Designing a minibinder for a RimK-type ATP-grasp protein

The target is an ATP-grasp fold RimK-type domain-containing protein from Myxococcaceae.

Target sequence: MILVMGPVDELLTAFFLSHLTATGREYLFVDERHLGAEVRLELDWHPGPPGPGRLTGSVCFPTWRVGLESLSGIYSRLGTGGLELSQTPEARAERAHAAALLDLFPGPVANRMTAMMSNGSKPCQYAAILAAGLRVPDTLAGADWTRWEAFARGLDGDPIIKSVSDERSLVKQVSWQETRAAARPGHPLPPHQFQQRIPGANVRVHVVGASEVLACRAETQALDYRHPDATGHTVSLHAVTLPQPVADACRRLSRALGLDLSGIDLIEPPGGSSDPGDWVCLEVNTSPGFMWFEQHAGLPIAGALAAFLHAPLR

Starting binder sequence: MQEMHNRLAREFQEELDETGSGEELAEYVARKYNASDKEMQDYVRASIVMVGHYNGLDPKELQKQ

Every structure here, and every gain, loss or tie, is a computational estimate rather than a measurement.

Do the binder changes p.Val49Leu, p.Pro59His and p.Lys60Leu improve predicted binding, or are they a liability? They are a serious liability, and the starting design remains the baseline, the best design so far. Val49, in the binder's third helix, rests against target Leu17 and Ser18. In the following loop, Pro59 grazes target Thr21 and Tyr27, and Lys60 leans on Thr21. The variant has no reliable docking position, and the loss cannot be assigned to any one change.

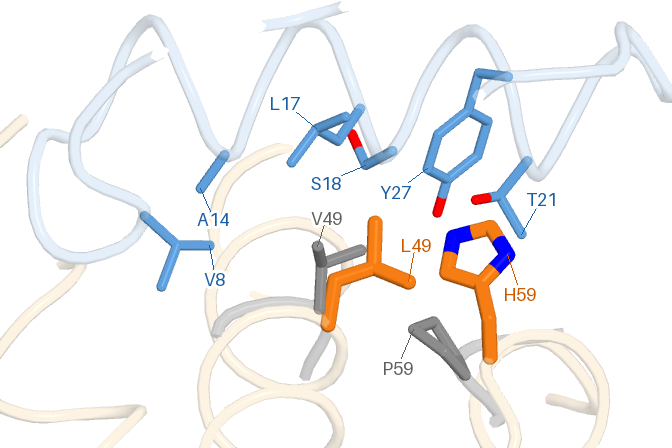
The p.Val49Leu and p.Pro59His changes are overlaid on the earlier pose near target Leu17, Ser18, Thr21 and Tyr27, with old side chains gray, new ones orange and target residues blue. In every panel, a dashed line is a polar contact in that particular model; the text counts only contacts that most of the models share.

Does p.Tyr54Arg help or hurt predicted binding? Neither, and the baseline stays. Tyr54, in the third helix, lies against target Val8 and Arg33 and hydrogen-bonds to Arg33. Arginine only brushes Val8, perhaps because its positive charge keeps it away from Arg33. The tie suggests that the tyrosine's contacts are dispensable in this design.

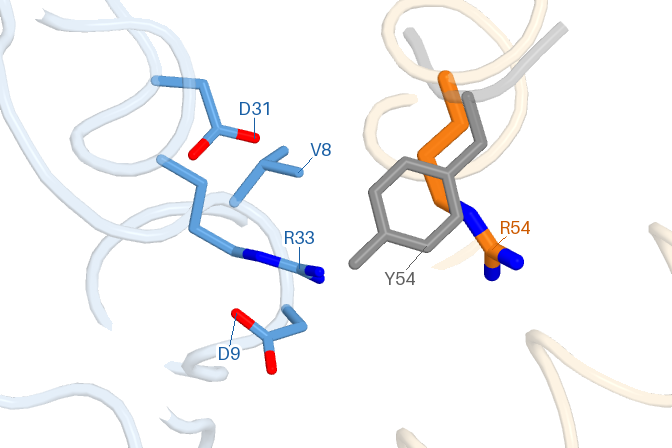
The p.Tyr54Arg change is shown with target Val8, Asp9, Asp31 and Arg33.

Were the binder to carry p.Glu39Ser and p.Tyr43Trp, how would it fare? Likely far worse than the baseline, so neither is kept. Both sit in the third helix. The backbone of Glu39 hydrogen-bonds to target Gln295, which serine scarcely reaches. Tyr43 contacts target Leu11 and Met291, while tryptophan retains only Leu11. Either change, or both, could be loosening the hold on the target's 291 to 295 stretch.

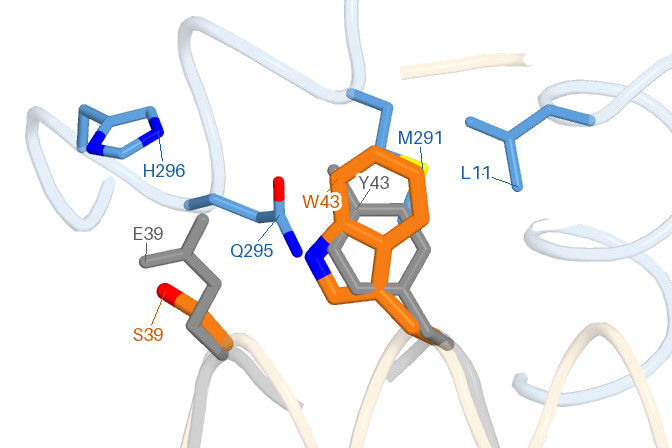
The p.Glu39Ser and p.Tyr43Trp changes are shown with target Leu11, Met291, Gln295 and His296.

Is the variant with p.His53Phe and p.Gln63Phe a weaker or stronger partner for the target? Stronger, the prediction suggests, and it becomes the baseline. In the third helix, His53 touches target Val8 and Phe29, whereas phenylalanine meets Tyr27 and Phe29, a natural setting for a nonpolar ring. In the final loop, Gln63 only skims target Ser18 and Thr21, while phenylalanine settles against both and Ala22. Better burial of nonpolar surface may explain the gain, though the two changes cannot be credited separately.

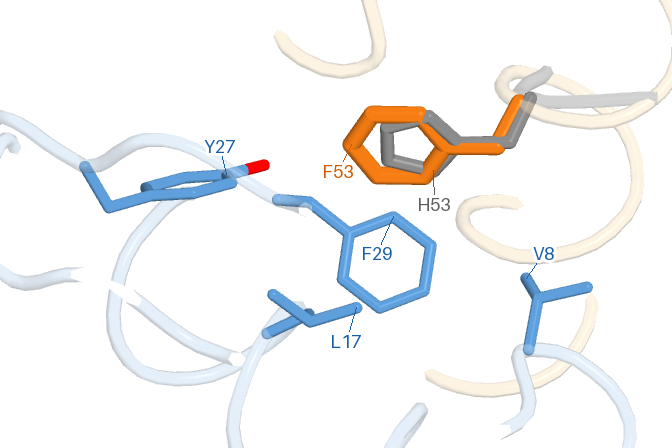
The p.His53Phe change is shown with target Val8, Leu17, Tyr27 and Phe29.

Should p.Tyr43Trp on its own be avoided? Yes, predicted binding drops, and the baseline holds. This time tryptophan keeps the tyrosine's contacts with target Leu11 and Met291, but binder Asp42 loses its hydrogen bond to target Gln295. The larger ring may nudge the neighboring polar contact out of alignment.

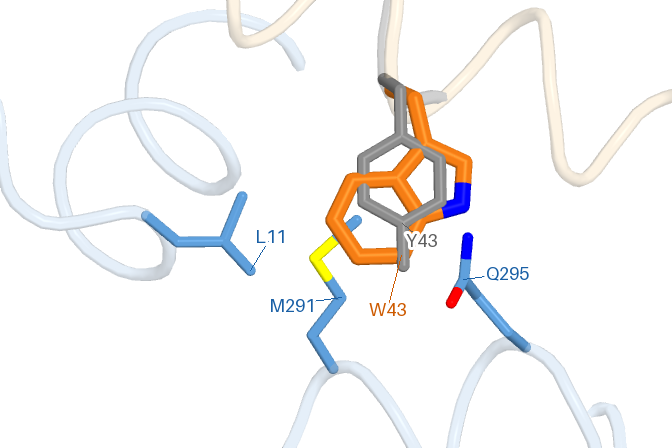
The p.Tyr43Trp change is shown with target Leu11, Met291 and Gln295.

Does p.Pro59Glu improve predicted binding, or is it a liability? It is a major liability and is discarded. Pro59 makes only glancing contact with target Thr21 and Tyr27, yet with glutamate the binder cannot be placed with confidence. Such light contacts do not explain the loss. Proline restricts the backbone, so it may be holding the binder's loop in a useful shape.

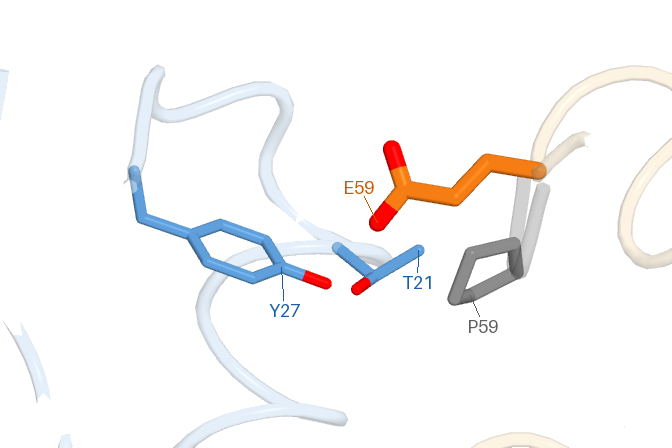
The p.Pro59Glu change is overlaid on the earlier pose beside target Thr21 and Tyr27.

Do p.Ala46Arg and p.Phe63Leu help or hurt? They hurt predicted binding badly, and the baseline is unchanged. Ala46 faces the target from the third helix, lying against Ala14 and Phe15, while binder Phe63 covers target Ser18, Thr21 and Ala22. No dependable complex emerges for the variant. A long, charged arginine seems ill suited to a close nonpolar contact, but the leucine may also contribute.

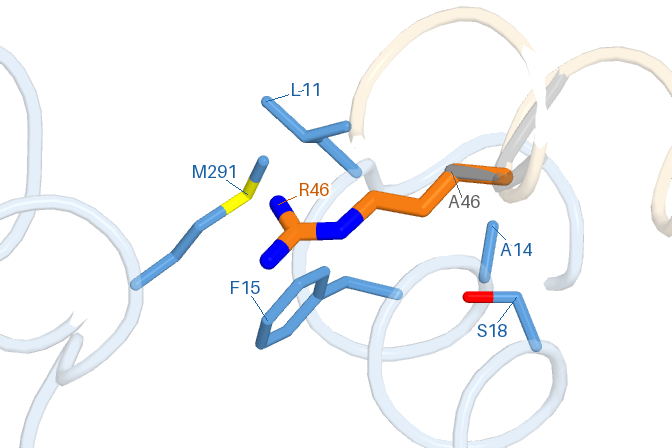
The p.Ala46Arg change is overlaid on the earlier pose among target Leu11, Ala14, Phe15, Ser18 and Met291.

Were the binder to carry p.Phe53Arg, how would it fare? Likely far worse than the baseline, so Phe53 stays. Its ring lies against target Tyr27 and Phe29, and with arginine the binding arrangement becomes uncertain. Arginine can pair with aromatic rings, but here the cost of burying its charge probably outweighs that benefit.

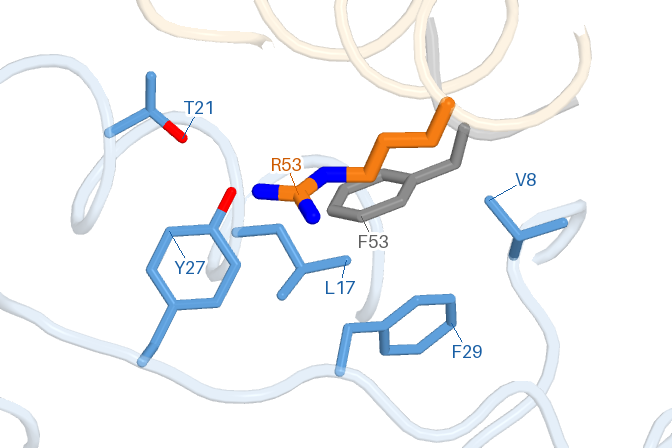
The p.Phe53Arg change is overlaid on the earlier pose near target Val8, Leu17, Tyr27 and Phe29.

Is the variant with p.Tyr43Arg and p.Phe53Ser a weaker or stronger partner? Much weaker, by prediction, and it is set aside. It removes the binder ring that meets target Leu11 and Met291 and the one that meets Tyr27 and Phe29, and no trustworthy placement remains. A charged side chain and a small polar one are plausibly poor cover for these nonpolar patches, though their effects are not separated.

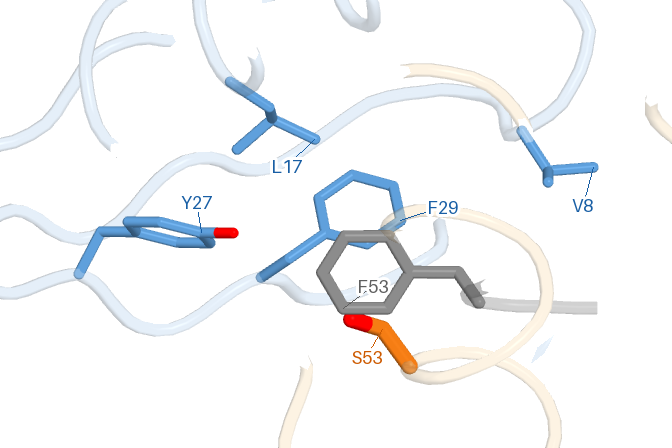
The p.Phe53Ser change is shown with target Val8, Leu17, Tyr27 and Phe29.

Should the pairing of p.Ala46Phe and p.Phe63Tyr be avoided? Yes, predicted binding drops steeply, and the baseline stands. Ala46 fits against target Ala14 and Phe15, and Phe63 against Ser18, Thr21 and Ala22, but the variant docks with no certainty. Tyrosine adds only a hydroxyl, whereas phenylalanine puts a whole ring where a methyl group sat. Crowding at binder position 46 is thus the likelier cause, though unproven.

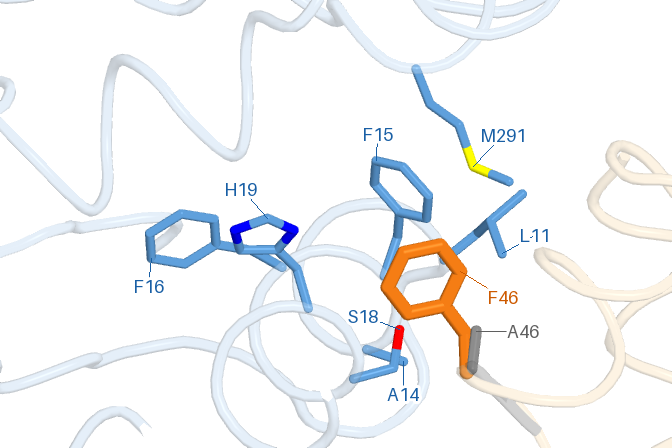
The p.Ala46Phe change is overlaid on the earlier pose near target Leu11, Ala14, Phe15, Ser18 and Met291.

Do p.Ala46Gly, p.Tyr54Phe and p.Phe63Arg improve predicted binding, or are they a liability? Together they are a severe liability, and none is kept. The model finds no convincing way to seat this binder. Glycine removes the methyl group facing target Ala14 and Phe15 and tends to destabilize helices. Position 54 loses its hydroxyl near target Val8 and Arg33, and position 63 brings a charge to Ser18, Thr21 and Ala22. Any of these could matter.

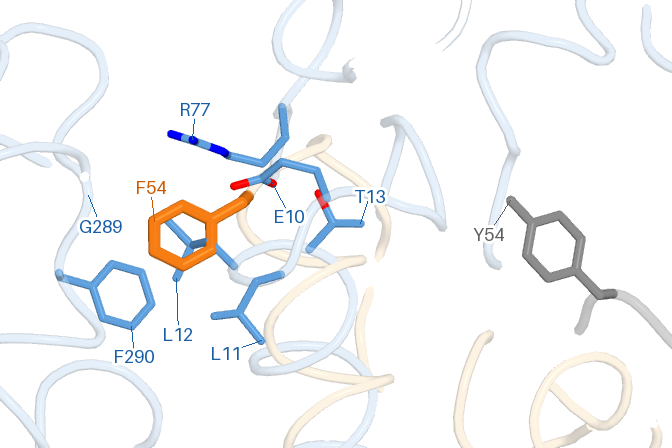
The p.Tyr54Phe change is overlaid on the earlier pose, with target Glu10, Leu11, Leu12, Thr13 and Arg77 among the residues drawn.

Does p.Ala46Ile help or hurt? It hurts predicted binding greatly, so alanine stays. Isoleucine keeps target Ala14 and Phe15 and adds Leu11 and Met291, and binder Met50 now reaches Ala14. However, binder Met1 loses target Trp292, binder Gln2 loses its hydrogen bond to the Leu11 backbone, and the Glu39 backbone loses its bond to target Gln295. The branched side chain seems to act as a wedge, gaining local contact at the expense of the wider fit.

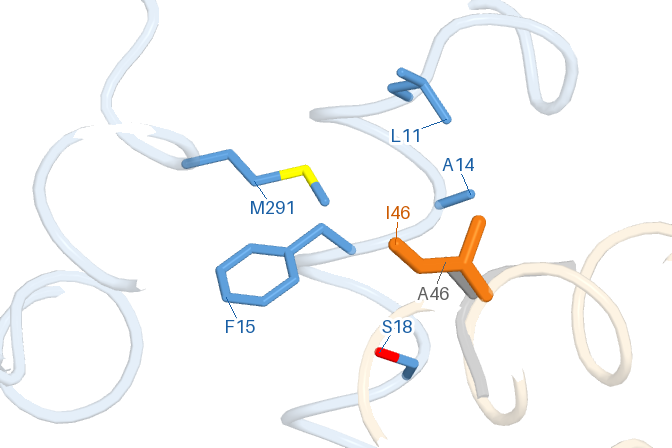
The p.Ala46Ile change is shown with target Leu11, Ala14, Phe15, Ser18 and Met291.

Were the binder to carry p.His5Lys, p.Arg45His and p.Phe53His, how would it fare? Likely far worse than the baseline, which is retained. His5, in the first helix, rests on target Leu11, and Arg45, in the third, just grazes target Ser18. Phe53 meets target Tyr27 and Phe29. The variant's position on the target is unresolved. Returning to histidine at 53 may undo useful packing, but the other changes, including a charge beside Leu11, could share the blame.

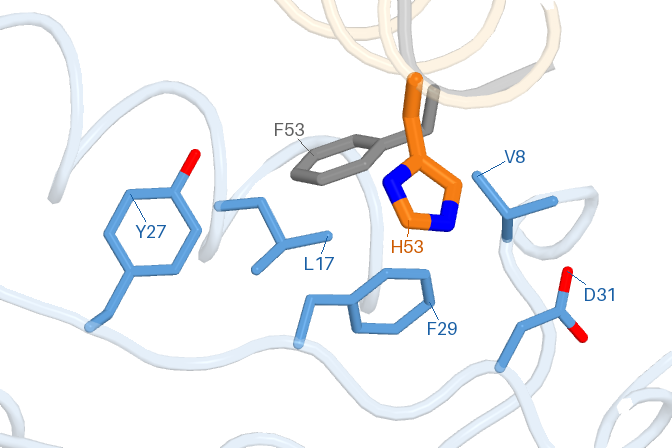
The p.Phe53His change is overlaid on the earlier pose near target Val8, Leu17, Tyr27 and Phe29.

Is the p.His5Phe variant a weaker or stronger partner? Stronger, according to the prediction, and it becomes the baseline. Where histidine contacts only target Leu11, phenylalanine spreads across Asp9, Leu11 and Ala14. This change is made alone, so the gain is its own, probably because a nonpolar ring covers the leucine and alanine better than a polar one.

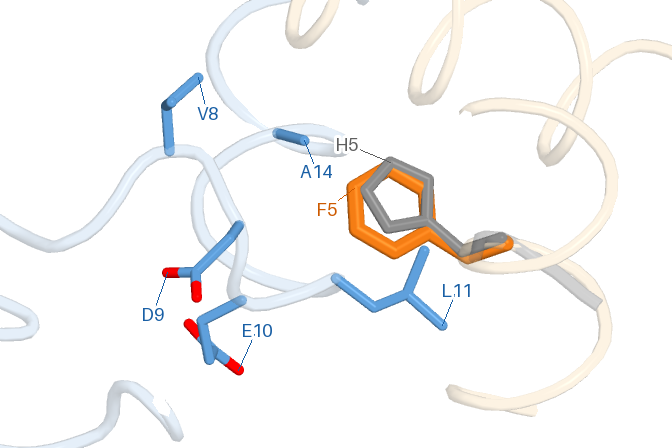
The p.His5Phe change is shown with target Val8, Asp9, Glu10, Leu11 and Ala14.

Should p.Ala46Pro be avoided? Yes, predicted binding falls sharply, and the baseline holds. Ala46 now rests on target Ala14, whereas proline makes no lasting contact. The binder shifts, its Tyr43 leaves target Met291, and its Glu39 backbone no longer bonds to target Gln295. Proline cannot donate a backbone hydrogen bond and probably distorts the third helix.

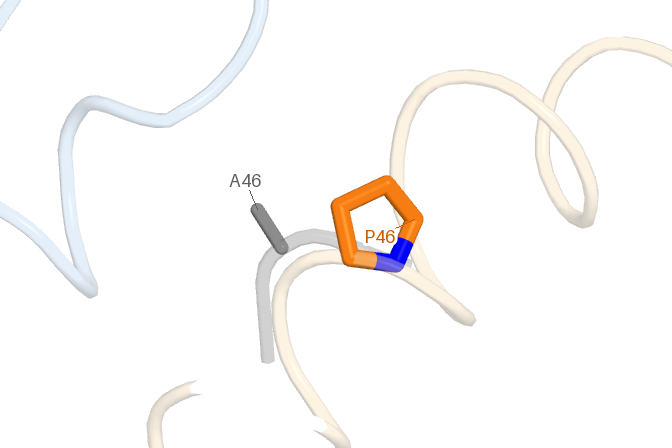
The p.Ala46Pro change is shown with the old binder laid onto the new pose and no target residue close enough to draw.

Do p.Ala46Leu and p.Phe53Leu improve predicted binding, or are they a liability? They are a heavy liability and are dropped. In this baseline Ala46 meets target Ala14, and Phe53 meets Val8, Tyr27 and Phe29. With both leucines, no credible bound arrangement is found. Staying nonpolar is evidently not enough: leucine may be too large at 46, a poor substitute for a flat ring at 53, or both.

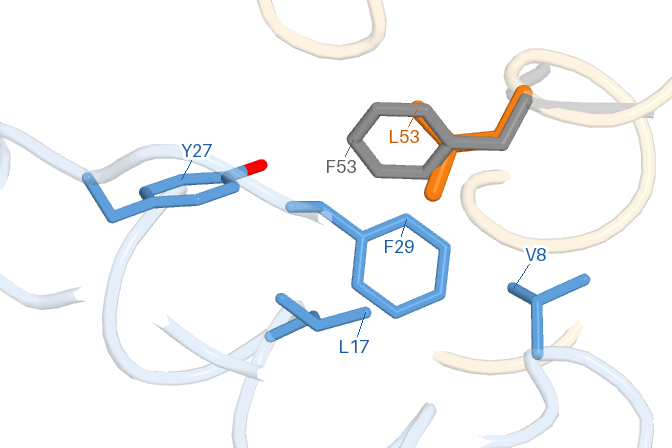
The p.Phe53Leu change is overlaid on the earlier pose near target Val8, Leu17, Tyr27 and Phe29.

Do p.Met4Glu, p.Met50Lys and p.Phe63Met help or hurt? They help predicted binding, and all are carried forward. Position 4, in the first helix, has no persistent target contact before or after. In the third helix, Lys50 lies against target Val8 and Asp9 as methionine did, and its charge may complement Asp9, although no salt bridge is seen. Met63 keeps target Thr21 and Ala22 but gives up Ser18. The contacts do not clearly explain the gain or show which change supplies it.

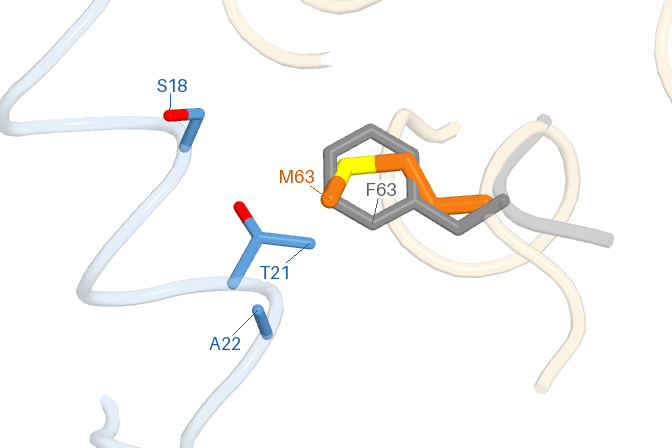
The p.Phe63Met change is shown with target Ser18, Thr21 and Ala22.

This last baseline is the best design overall, with a confidently modelled interface and far better predicted binding than the start. It carries p.Met4Glu, p.His5Phe, p.Met50Lys, p.His53Phe and p.Gln63Met.

Final binder sequence: MQEEFNRLAREFQEELDETGSGEELAEYVARKYNASDKEMQDYVRASIVKVGFYNGLDPKELMKQ

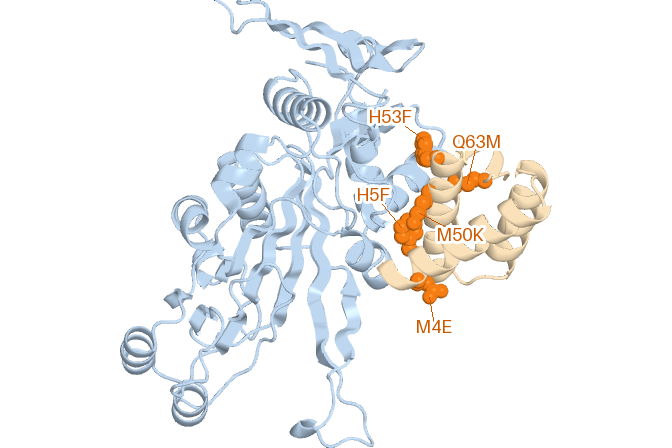
The whole final complex is shown with the target pale blue, the binder pale orange and the side chains that differ from the start as orange spheres.

The predictions favor a binder that covers this target's nonpolar patches with closely fitted side chains. Around target Leu11, that means phenylalanine at binder position 5 and tyrosine rather than tryptophan at 43, with Met1 also reaching target Met291 and Trp292. Phenylalanine is the favored partner at 53 for target Tyr27 and Phe29. Between these patches, binder Val49 meets target Leu17 and Ser18, and position 46, against target Ala14, appears to need alanine, which is small and suits a helix.

The favored design also keeps hydrogen bonds from binder Gln2 to the backbone of target Asp9 and Leu11, and from binder Asp42 and the Glu39 backbone to target Gln295. There is more latitude at 54, where arginine ties with tyrosine, and apparently at 50 and 63. Lysine at 50 beside target Asp9, and phenylalanine or methionine at 63 over target Thr21 and Ala22, appear in improved designs, though only alongside other changes.

The predictions argue against bulk or proline at 46, a charge at 53, replacing Pro59, and any added contact that costs the hydrogen bonds to target Gln295.